How does a binder grip a surface where greasy side chains lie among negative charges? This site on probable pectate lyase C from Phycisphaerae offers aromatic rings to cover, but the acidic groups around them need water or polar partners.

Target: MCCVASEVWHVPTECKTIQAAIDAASDGDEVLVAKGTYVECIDFSGKTISIRSESGAKYTIIDGQEKGTVVSCVRPSSAIMEGFSIVGGAALVGGGIRIENATPIIRSCMIEFNEAGEGGGAYVSAGTPQFDNCVFSFNVADDGDGIWCVNAKPLITACIFAGDSIGYKTGEMITIRDTNSDFGACCIGETCVQTASVACYEAGGFFRGEDERCLDACPETCDEDVNEDRRVNMTDLLRVIGAFGYCP

Starting nanobody: QVQLVESGGGPVEAGGSLRLSCAASGRTFSIDAMAWFRQAPGKEREFLSVLSWATGYASIADSVKGRFTMSRDPAKITVYLQMNGLKPEDTAVYYCAAITGPIDRKRLLLGEAEDWGQGTQVTVSS

A model of the two together, with the target as the first chain:
């Protein structure tokens, strides 16, 4: 048996579009993208490939032009995508990125100006993706401006959520490390606390969005089952919210 | 604090074009995004566009998409609003705003921002 050496597919010099390079690539290959703006929506197509920019996210933009999800990873895959700005997505779920039943690594990307019903920046279902060193900003959704998770366990490391939220359905476990988030209303039942979204998640709360005012942010019914995730450790946030959680 | 100065407004005939400028000064290192709004007489302030300072990507409101574009000159710390195909209903005071804090897109669409310019009048005659 003879293994074929990995190939590097250059965009735009060898393949005019990122998708054309993905389509040409075999598992283990690399797609290398020169700086520029690429007007397309791409699909990893279940390939375990590395998709990387030459010049980083600041200079390498994938613009969906509101035609759908900009980056789709909806088949089993452990692909890596590194160094892109992902913008202009518009979909029912996953404006910028849609991950279903897959384990991609999204690294050093800026996910901005995407919109959806769920997961403006990213929608994650039935997978264990990693978001590493990413920025989520100016995304918008009914649920999860930045990220919305359903039956999934994403790892979020060294990310910045600048005005964007992280959300999930009851029973999800989201691992967050070394991540900065914006400050806003955190609902712990009917009790509202102004705090960072990361601290909100750790407290078992539901983060309503950056700079949401507590008067209008929380439902009148207390339902601790909405957030059955890990228990909050003993922190200053816990002391502030010590009256938390009594349902009538 | 960021100080913003708009220019380029004035009278213009229907179908004409104008380019508005907004120069930023002060604590400009803190700018995450810049935006354009307008306010017609007797109406609420309307969001027009926002530009990411990191990438230069701009999102344009549906009401003016295809006619208005937003751009920047990072060396001059200046954004522009290019307005083509102007109509009498575009008559308004046009405002530039800077986003320097954690303001999400929903709040921006409602007209919230940290720093504002004085506004420049655009008057479109029929």
């Amino acid at each position: 048996m003879c293994c074929v050496a990995s190939e590097v597919w250059h965009v735009p010099t060898e393949c005019k579009t990122i998708q054309a390079a993905i389509d040409a690539a075999s598992d283990g290959d690399e797609v290398l993208v020169a700086k520029g703006t690429y007007v397309e929506c791409i699909d990893f197509s279940g390939k375990t490939i590395s998709i990387r920019s030459e010049s980083g996210a600041k200079y390498t933009i994938i613009d969906g032009q509101e035609k759908g999800t900009v980056v789709s990873c909806v088949r089993p895959s452990s692909a890596i995508m590194e160094g892109f700005s992902i913008v202009g997505g518009a979909a029912l779920v996953g404006g910028g990125i849609r991950i279903e039943n897959a384990t991609p690594i999204i690294r050093s990307c800026m996910i901005e100006f995407n919109e959806a019903g769920e997961g403006g920046g990213a929608y994650v279902s039935a997978g264990t993706p990693q978001f590493d060193n990413c920025v989520f900003s100016f995304n918008v959704a009914d649920d999860g401006d930045g990220i919305w998770c359903v039956n999934a366990k994403p790892l979020i490391t060294a990310c910045i959520f600048a005005g964007d939220s992280i959300g999930y359905k009851t029973g999800e476990m989201i691992t967050i490390r070394d991540t900065n988030s914006d400050f806003g209303a955190c609902c712990i039942g009917e009790t509202c606390v102004q705090t960072a979204s990361v601290a909100c998640y750790e407290a078992g709360g539901f983060f309503r969005g950056e700079d949401e005012r507590c008067l209008d942010a929380c439902p009148e019914t207390c339902d601790e089952d909405v957030n059955e995730d890990r228990r909050v450790n003993m922190t200053d946030l816990l002391r502030v919210i010590g009256a938390f959680g009594y349902c009538p | 604090q960021v100080q913003l100065v708009e220019s380029g407004g004035g009278p213009v005939e229907a179908g004409g074009s104008l380019r508005l400028s907004c120069a930023a000064s002060g604590r400009t290192f803190s700018i995450d995004a810049m935006a354009w709004f307008r306010q017609a007489p007797g109406k609420e302030r309307e969001f027009l566009s926002v530009l990411s300072w990191a990438t230069g990507y701009a999102s344009i409101a549906d009401s003016v998409k295809g006619r208005f574009t937003m751009s920047r000159d990072p060396a001059k710390i200046t954004v522009y609003l290019q307005m083509n195909g102007l109509k009498p209903e575009d008559t308004a005071v046009y405002y530039c705003a800077a986003i320097t804090g954690p303001i999400d897109r929903k709040r921006l669409l409602l007209g919230e921002a940290e720093d504002w310019g004085q506004g420049t009048q655009v008057t479109v005659s029929s």

All structures and binding effects described here are computed predictions, not laboratory measurements. Numbering is sequential along each chain rather than by an antibody scheme.

Initially, the binder's CDR2 loop gathers around target Phe113, CDR1 touches Phe138, and CDR3 forms salt bridges with Glu115 and Asp145. Each mutant is compared with the working design, the best so far.

## Mutant 1

Problem: What does Y57W, a larger ring in CDR2, do?

Solution: Predicted binding is essentially unchanged, so tyrosine stays. In a shifted pose, tryptophan still covers target Val87 and Phe113, reaches Gly88 and hydrogen-bonds to Asp63. Extra contacts need not make a better design.

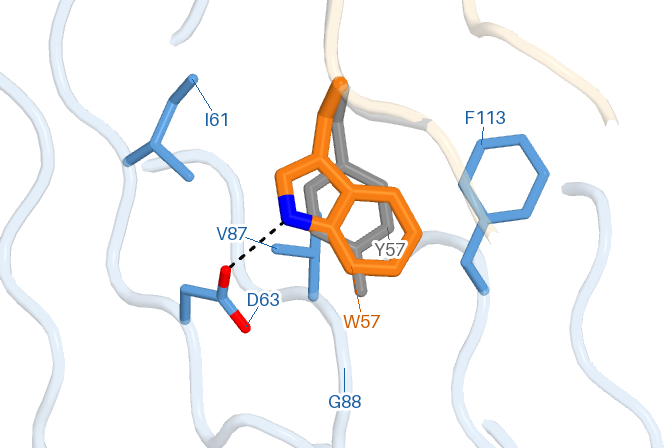
Y57W near target Asp63, Val87 and Phe113, with the old side chain gray, the new orange and target residues blue. Each close-up shows one of several predicted models, with close polar atoms joined by dashes; the discussion ignores those that don't recur across predictions.

## Mutant 2

Problem: How does S59G in CDR2 fare with R107P and L108Y in CDR3?

Solution: Predicted binding is reduced, and the mutant is dropped. Gly59 gives up most of serine's contact with target Phe113, Tyr108 loses leucine's light touch on Phe138, and position 107 remains unengaged. New backbone hydrogen bonds elsewhere apparently cannot compensate.

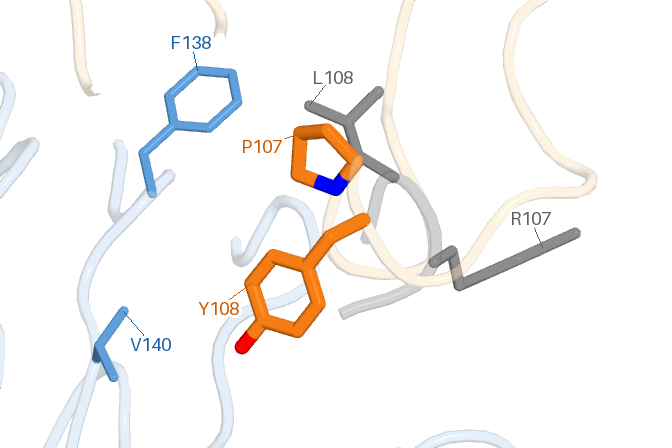
R107P and L108Y, with target Phe138 and Val140.

## Mutant 3

Problem: What follows from V50P and S52I in CDR2, plus I103F in CDR3?

Solution: The mutant is far less likely to bind, by the model, and is discarded. No reliable pose emerges. Previously, Val50 and Ser52 lay against target Phe113, and Ile103 grazed Phe138. Isoleucine cannot replace Ser52's hydrogen bond to target Glu112, and proline may distort the backbone.

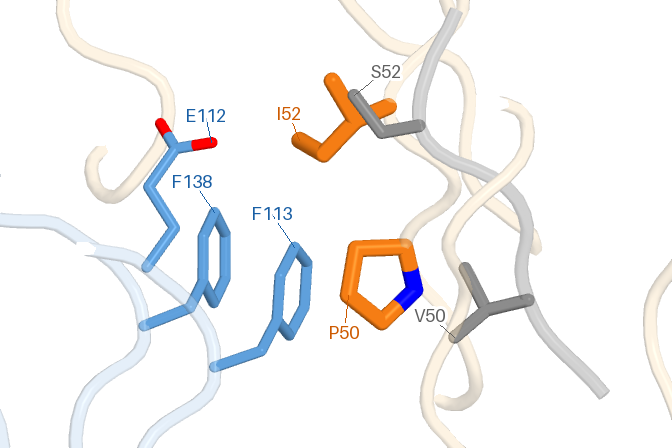
S52I and V50P, with target Glu112, Phe113 and Phe138.

## Mutant 4

Problem: What if CDR3 takes G101S, I103V and R107G?

Solution: Predicted binding is about the same, and none is kept. Binder Val103 and Leu108 settle against target Phe138, while Ser101 and Gly107 find no steady partner. Binder Lys106 loses its contacts, including the Asp145 salt bridge, so gains and losses may cancel.

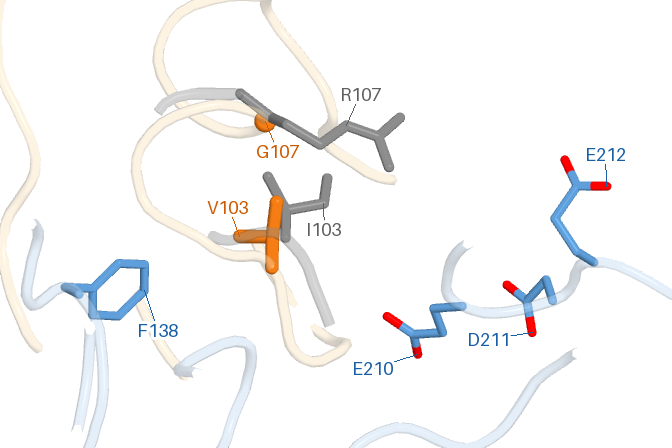
I103V and R107G, with target Phe138 and Glu210.

## Mutant 5

Problem: How do D32Y in CDR1 and P102G in CDR3 fare together?

Solution: They are expected to enhance affinity, and both enter the working design. Asp32 had no steady partner, whereas Tyr32 hydrogen-bonds to target Ser137 and rests against Phe138 and Ala162. Gly102 gives up proline's packing against target Asp182 and Glu210. Tyrosine's ring and hydroxyl plausibly suit this mixed patch, though neither change is tested alone.

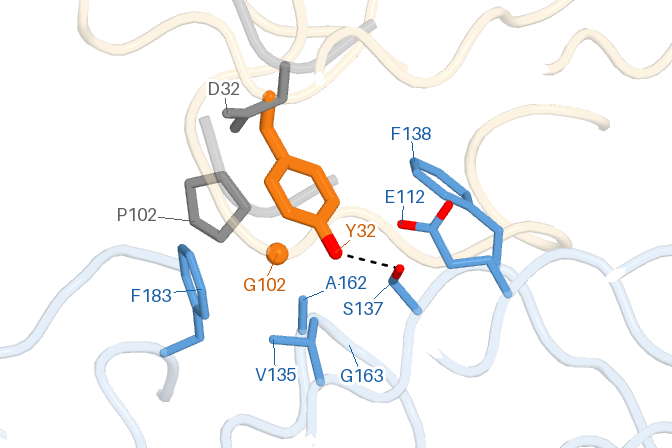
P102G and D32Y, with target Ser137, Phe138 and Ala162.

## Mutant 6

Problem: Does A54E in CDR2 matter?

Solution: Predicted binding is about level, so alanine remains. Glutamate keeps the contact with target Met110 and reaches Lys58, but forms no salt bridge.

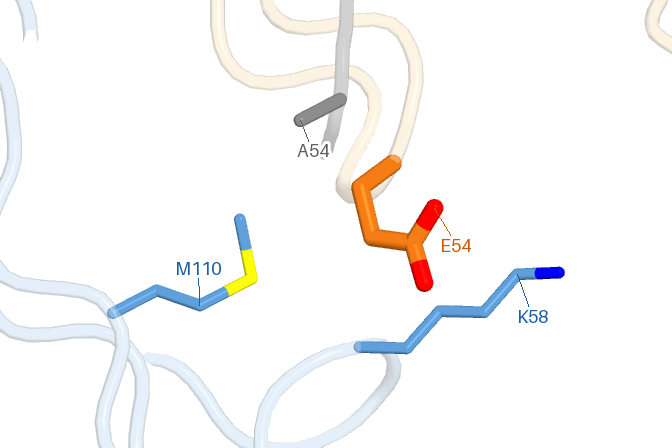
A54E, with target Lys58 and Met110.

## Mutant 7

Problem: What does removing a CDR3 charge through D104S do?

Solution: Predicted binding is improved, and Ser104 is carried forward. Both side chains lie against target Gly163, but aspartate also sat near the negative Asp145. Serine probably relieves that repulsion while preserving the fit.

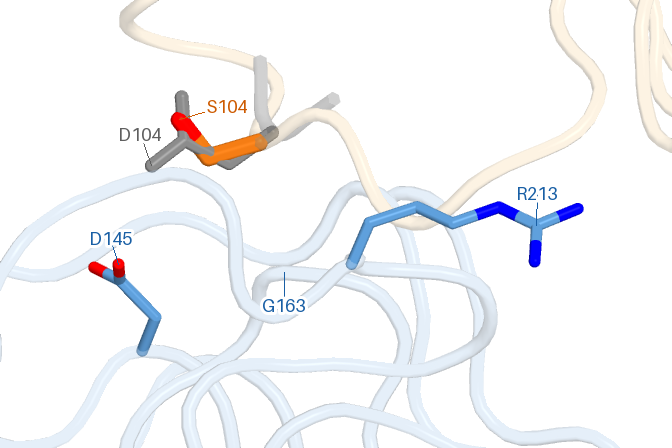
D104S, with target Asp145 and Gly163.

## Mutant 8

Problem: What comes of two arginines, A33R in CDR1 and Y57R in CDR2?

Solution: The pair is computed to be strongly unfavorable and is rejected. The mutant cannot be placed reliably. Ala33 had touched target Phe138, and Tyr57 covered Asp63, Val87 and Phe113. Long, charged side chains may fit these largely nonpolar spots poorly.

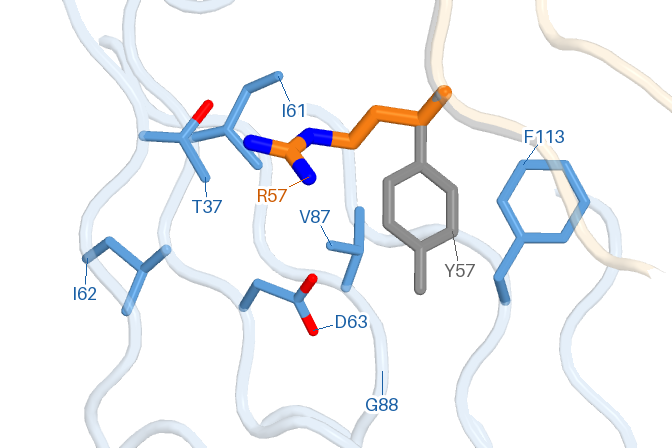
Y57R overlaid on the earlier pose, with target Asp63, Val87 and Phe113.

## Mutant 9

Problem: How about S52L and S59K in CDR2, with G102E in CDR3?

Solution: Predicted binding is greatly reduced, so the working design stands. Lys59 gains a salt bridge to target Glu66, and Glu102 meets Ala162. However, Leu52 presses against target Glu112 without serine's hydrogen bond. Covering a charge with hydrocarbon may be costly, although packing is also lost elsewhere as the pose moves.

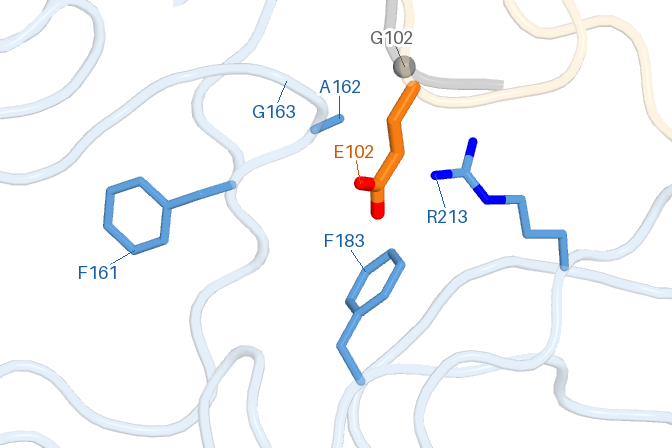
G102E, with target Ala162 and Gly163.

## Mutant 10

Problem: Does A54E behave differently with Ser104 in the binder?

Solution: Predicted binding again holds level, and the change is left out. The pose shifts, but glutamate still adds only packing against target Lys58 to alanine's Met110 contact.

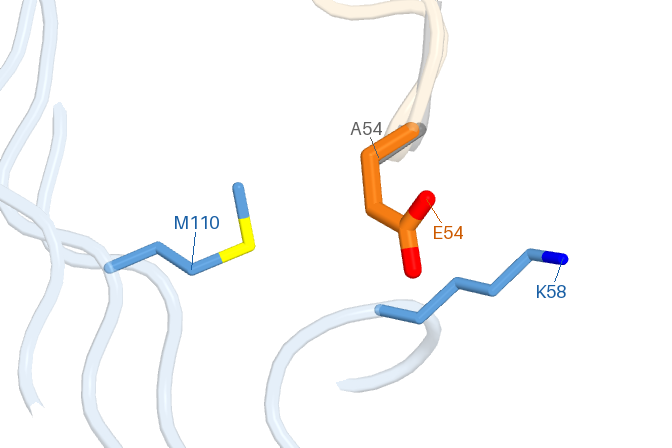
A54E beside target Lys58 and Met110.

## Mutant 11

Problem: What results from A54G and Y57S in CDR2, plus G102M in CDR3?

Solution: The set is expected to reduce affinity and is dropped. Gly54 loses target Met110, while Ser57 retains Phe113 but loses Asp63 and Val87. Met102's contact with target Ala162 seemingly cannot repay the thinner CDR2 packing.

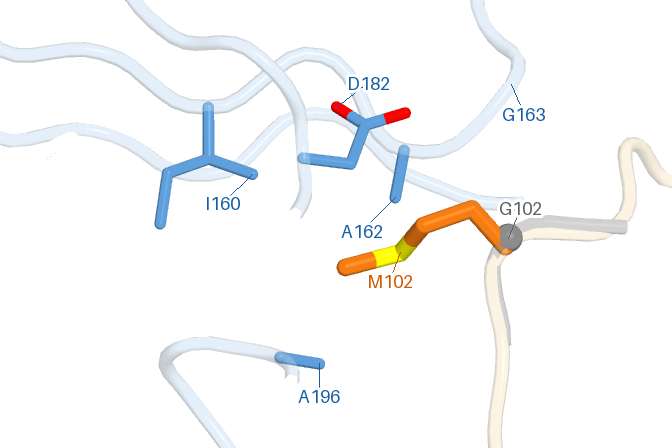
G102M, with target Ala162 and Gly163.

## Mutant 12

Problem: What do S52R in CDR2 and G101I and K106R in CDR3 bring?

Solution: Together they are computed to be favorable, and all join the working design. Arg52 turns the hydrogen bond with target Glu112 into a salt bridge and still lies against Phe113. Arg106 preserves lysine's bonds to target Asp145 and the Ala141 backbone, while Ile101 merely brushes Glu210. The new charge pair is a plausible cause, but is not isolated.

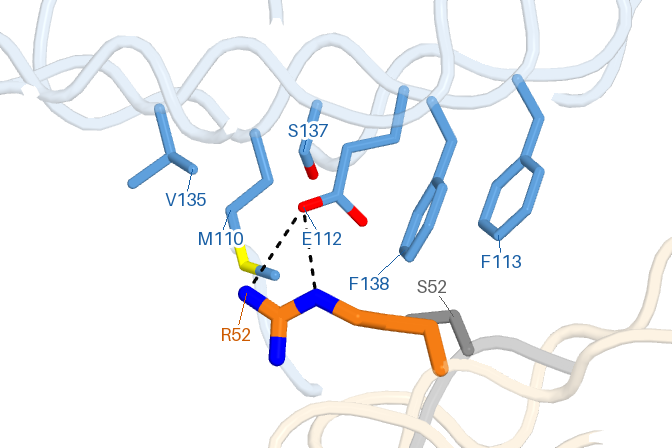
S52R, with target Glu112 and Phe113.

## Mutant 13

Problem: Does adding a methyl group to CDR3 through G102A matter?

Solution: Predicted binding is effectively unchanged, so glycine stays. Alanine sits against target Ala162, which glycine only grazed, while binder Tyr32 loses that contact. Packing appears mostly redistributed.

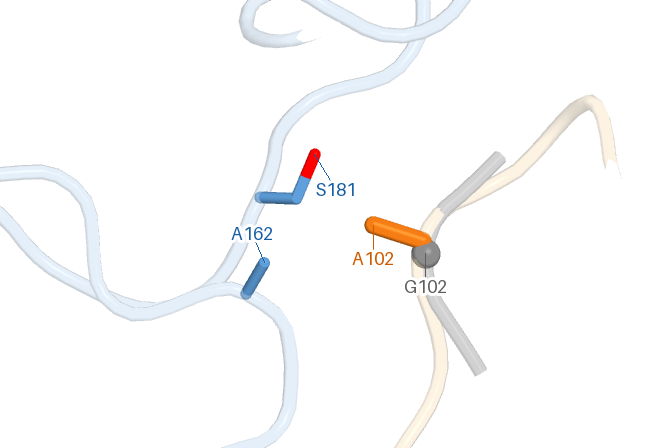
G102A, with target Ala162 and Ser181.

## Mutant 14

Problem: How does Y57D in CDR2 fare with R105Y and R107K in CDR3?

Solution: By the model, binding is far less likely, and the changes are discarded. There is no dependable pose to inspect. Aspartate removes the ring covering target Val87 and Phe113, and Tyr105 cannot reproduce arginine's salt bridge to Glu115; either could matter.

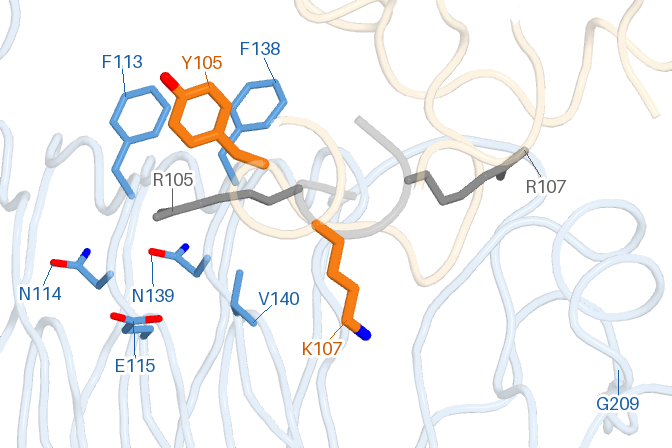
R105Y and R107K, with target Glu115, Phe138 and Val140.

## Mutant 15

Problem: What about Y32V in CDR1, with A54I and T55P in CDR2?

Solution: Predicted binding is sharply reduced, and none is retained. Val32 loses tyrosine's hydrogen bond to target Ser137 and scarcely reaches Phe138. Ile54 and Pro55 both contact target Lys58, so the missing tyrosine is a reasonable suspect, though proline may also strain CDR2.

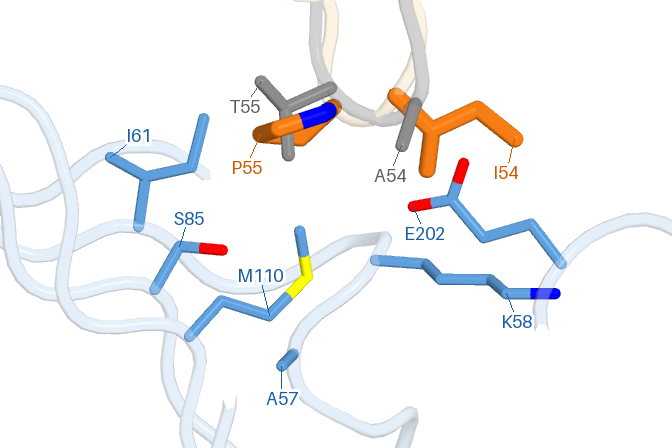
T55P and A54I, with target Lys58, Ile61 and Met110.

## Mutant 16

Problem: What happens with R105K and R107L in CDR3?

Solution: Predicted affinity stays similar, and the working design stands. Lys105 still lies against target Phe138 and Val140 but loses the Glu115 salt bridge and Phe138 backbone hydrogen bond. Position 107 remains unengaged. Packing at 105 may matter more than those polar bonds.

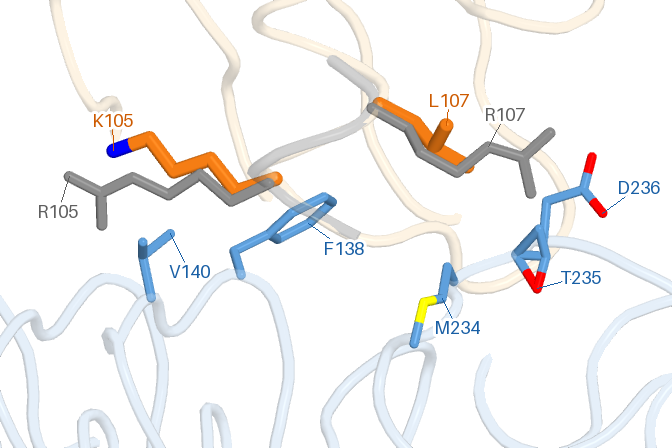
R105K and R107L, with target Phe138 and Val140.

## Mutant 17

Problem: What does Y57D in CDR2 do alongside G102W and R107S in CDR3?

Solution: The combination is computed to be highly unfavorable and is rejected. Without a trustworthy pose, the cause is uncertain. Asp57 again removes the ring over target Val87 and Phe113, and Trp102 may crowd the space near Ala162.

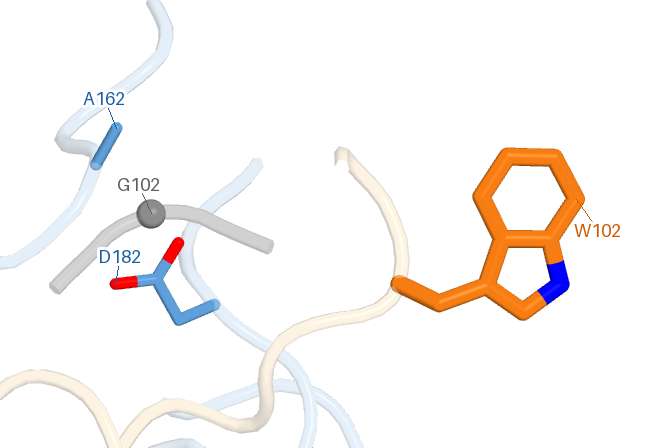
G102W overlaid on the earlier pose, with target Ala162 and Asp182.

## What this target wants

The best design carries D32Y, S52R, G101I, P102G, D104S and K106R. Its predicted binding is greatly improved over the start, and its interface is modelled with confidence.

Final nanobody: QVQLVESGGGPVEAGGSLRLSCAASGRTFSIYAMAWFRQAPGKEREFLSVLRWATGYASIADSVKGRFTMSRDPAKITVYLQMNGLKPEDTAVYYCAAITIGISRRRLLLGEAEDWGQGTQVTVSS

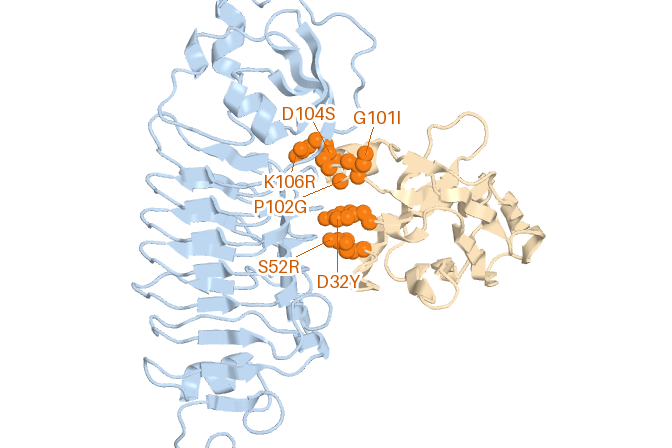
The final complex, with the target pale blue, the binder pale orange and side chains that differ from the start as orange spheres.

The predictions favor covering both target phenylalanines: Phe113 with binder Val50, Arg52, Ser59 and an aromatic residue at 57, and Phe138 with Tyr32, a small Ala33, Leu108 and arginine or lysine at 105. They also favor positive partners for the surrounding acids, with binder Arg52 meeting target Glu112, Arg106 meeting Asp145 and framework Lys65 meeting Glu66. The clearest single lesson is to prefer neutral serine to aspartate at 104, near target Asp145.

Mutants that lose the ring at 32 or 57, put hydrocarbon at 52, or place a large residue at 102 are all predicted to bind less well, as is the one with arginines at 33 and 57. Each of these warnings comes from combined changes, so the cost of any one remains uncertain.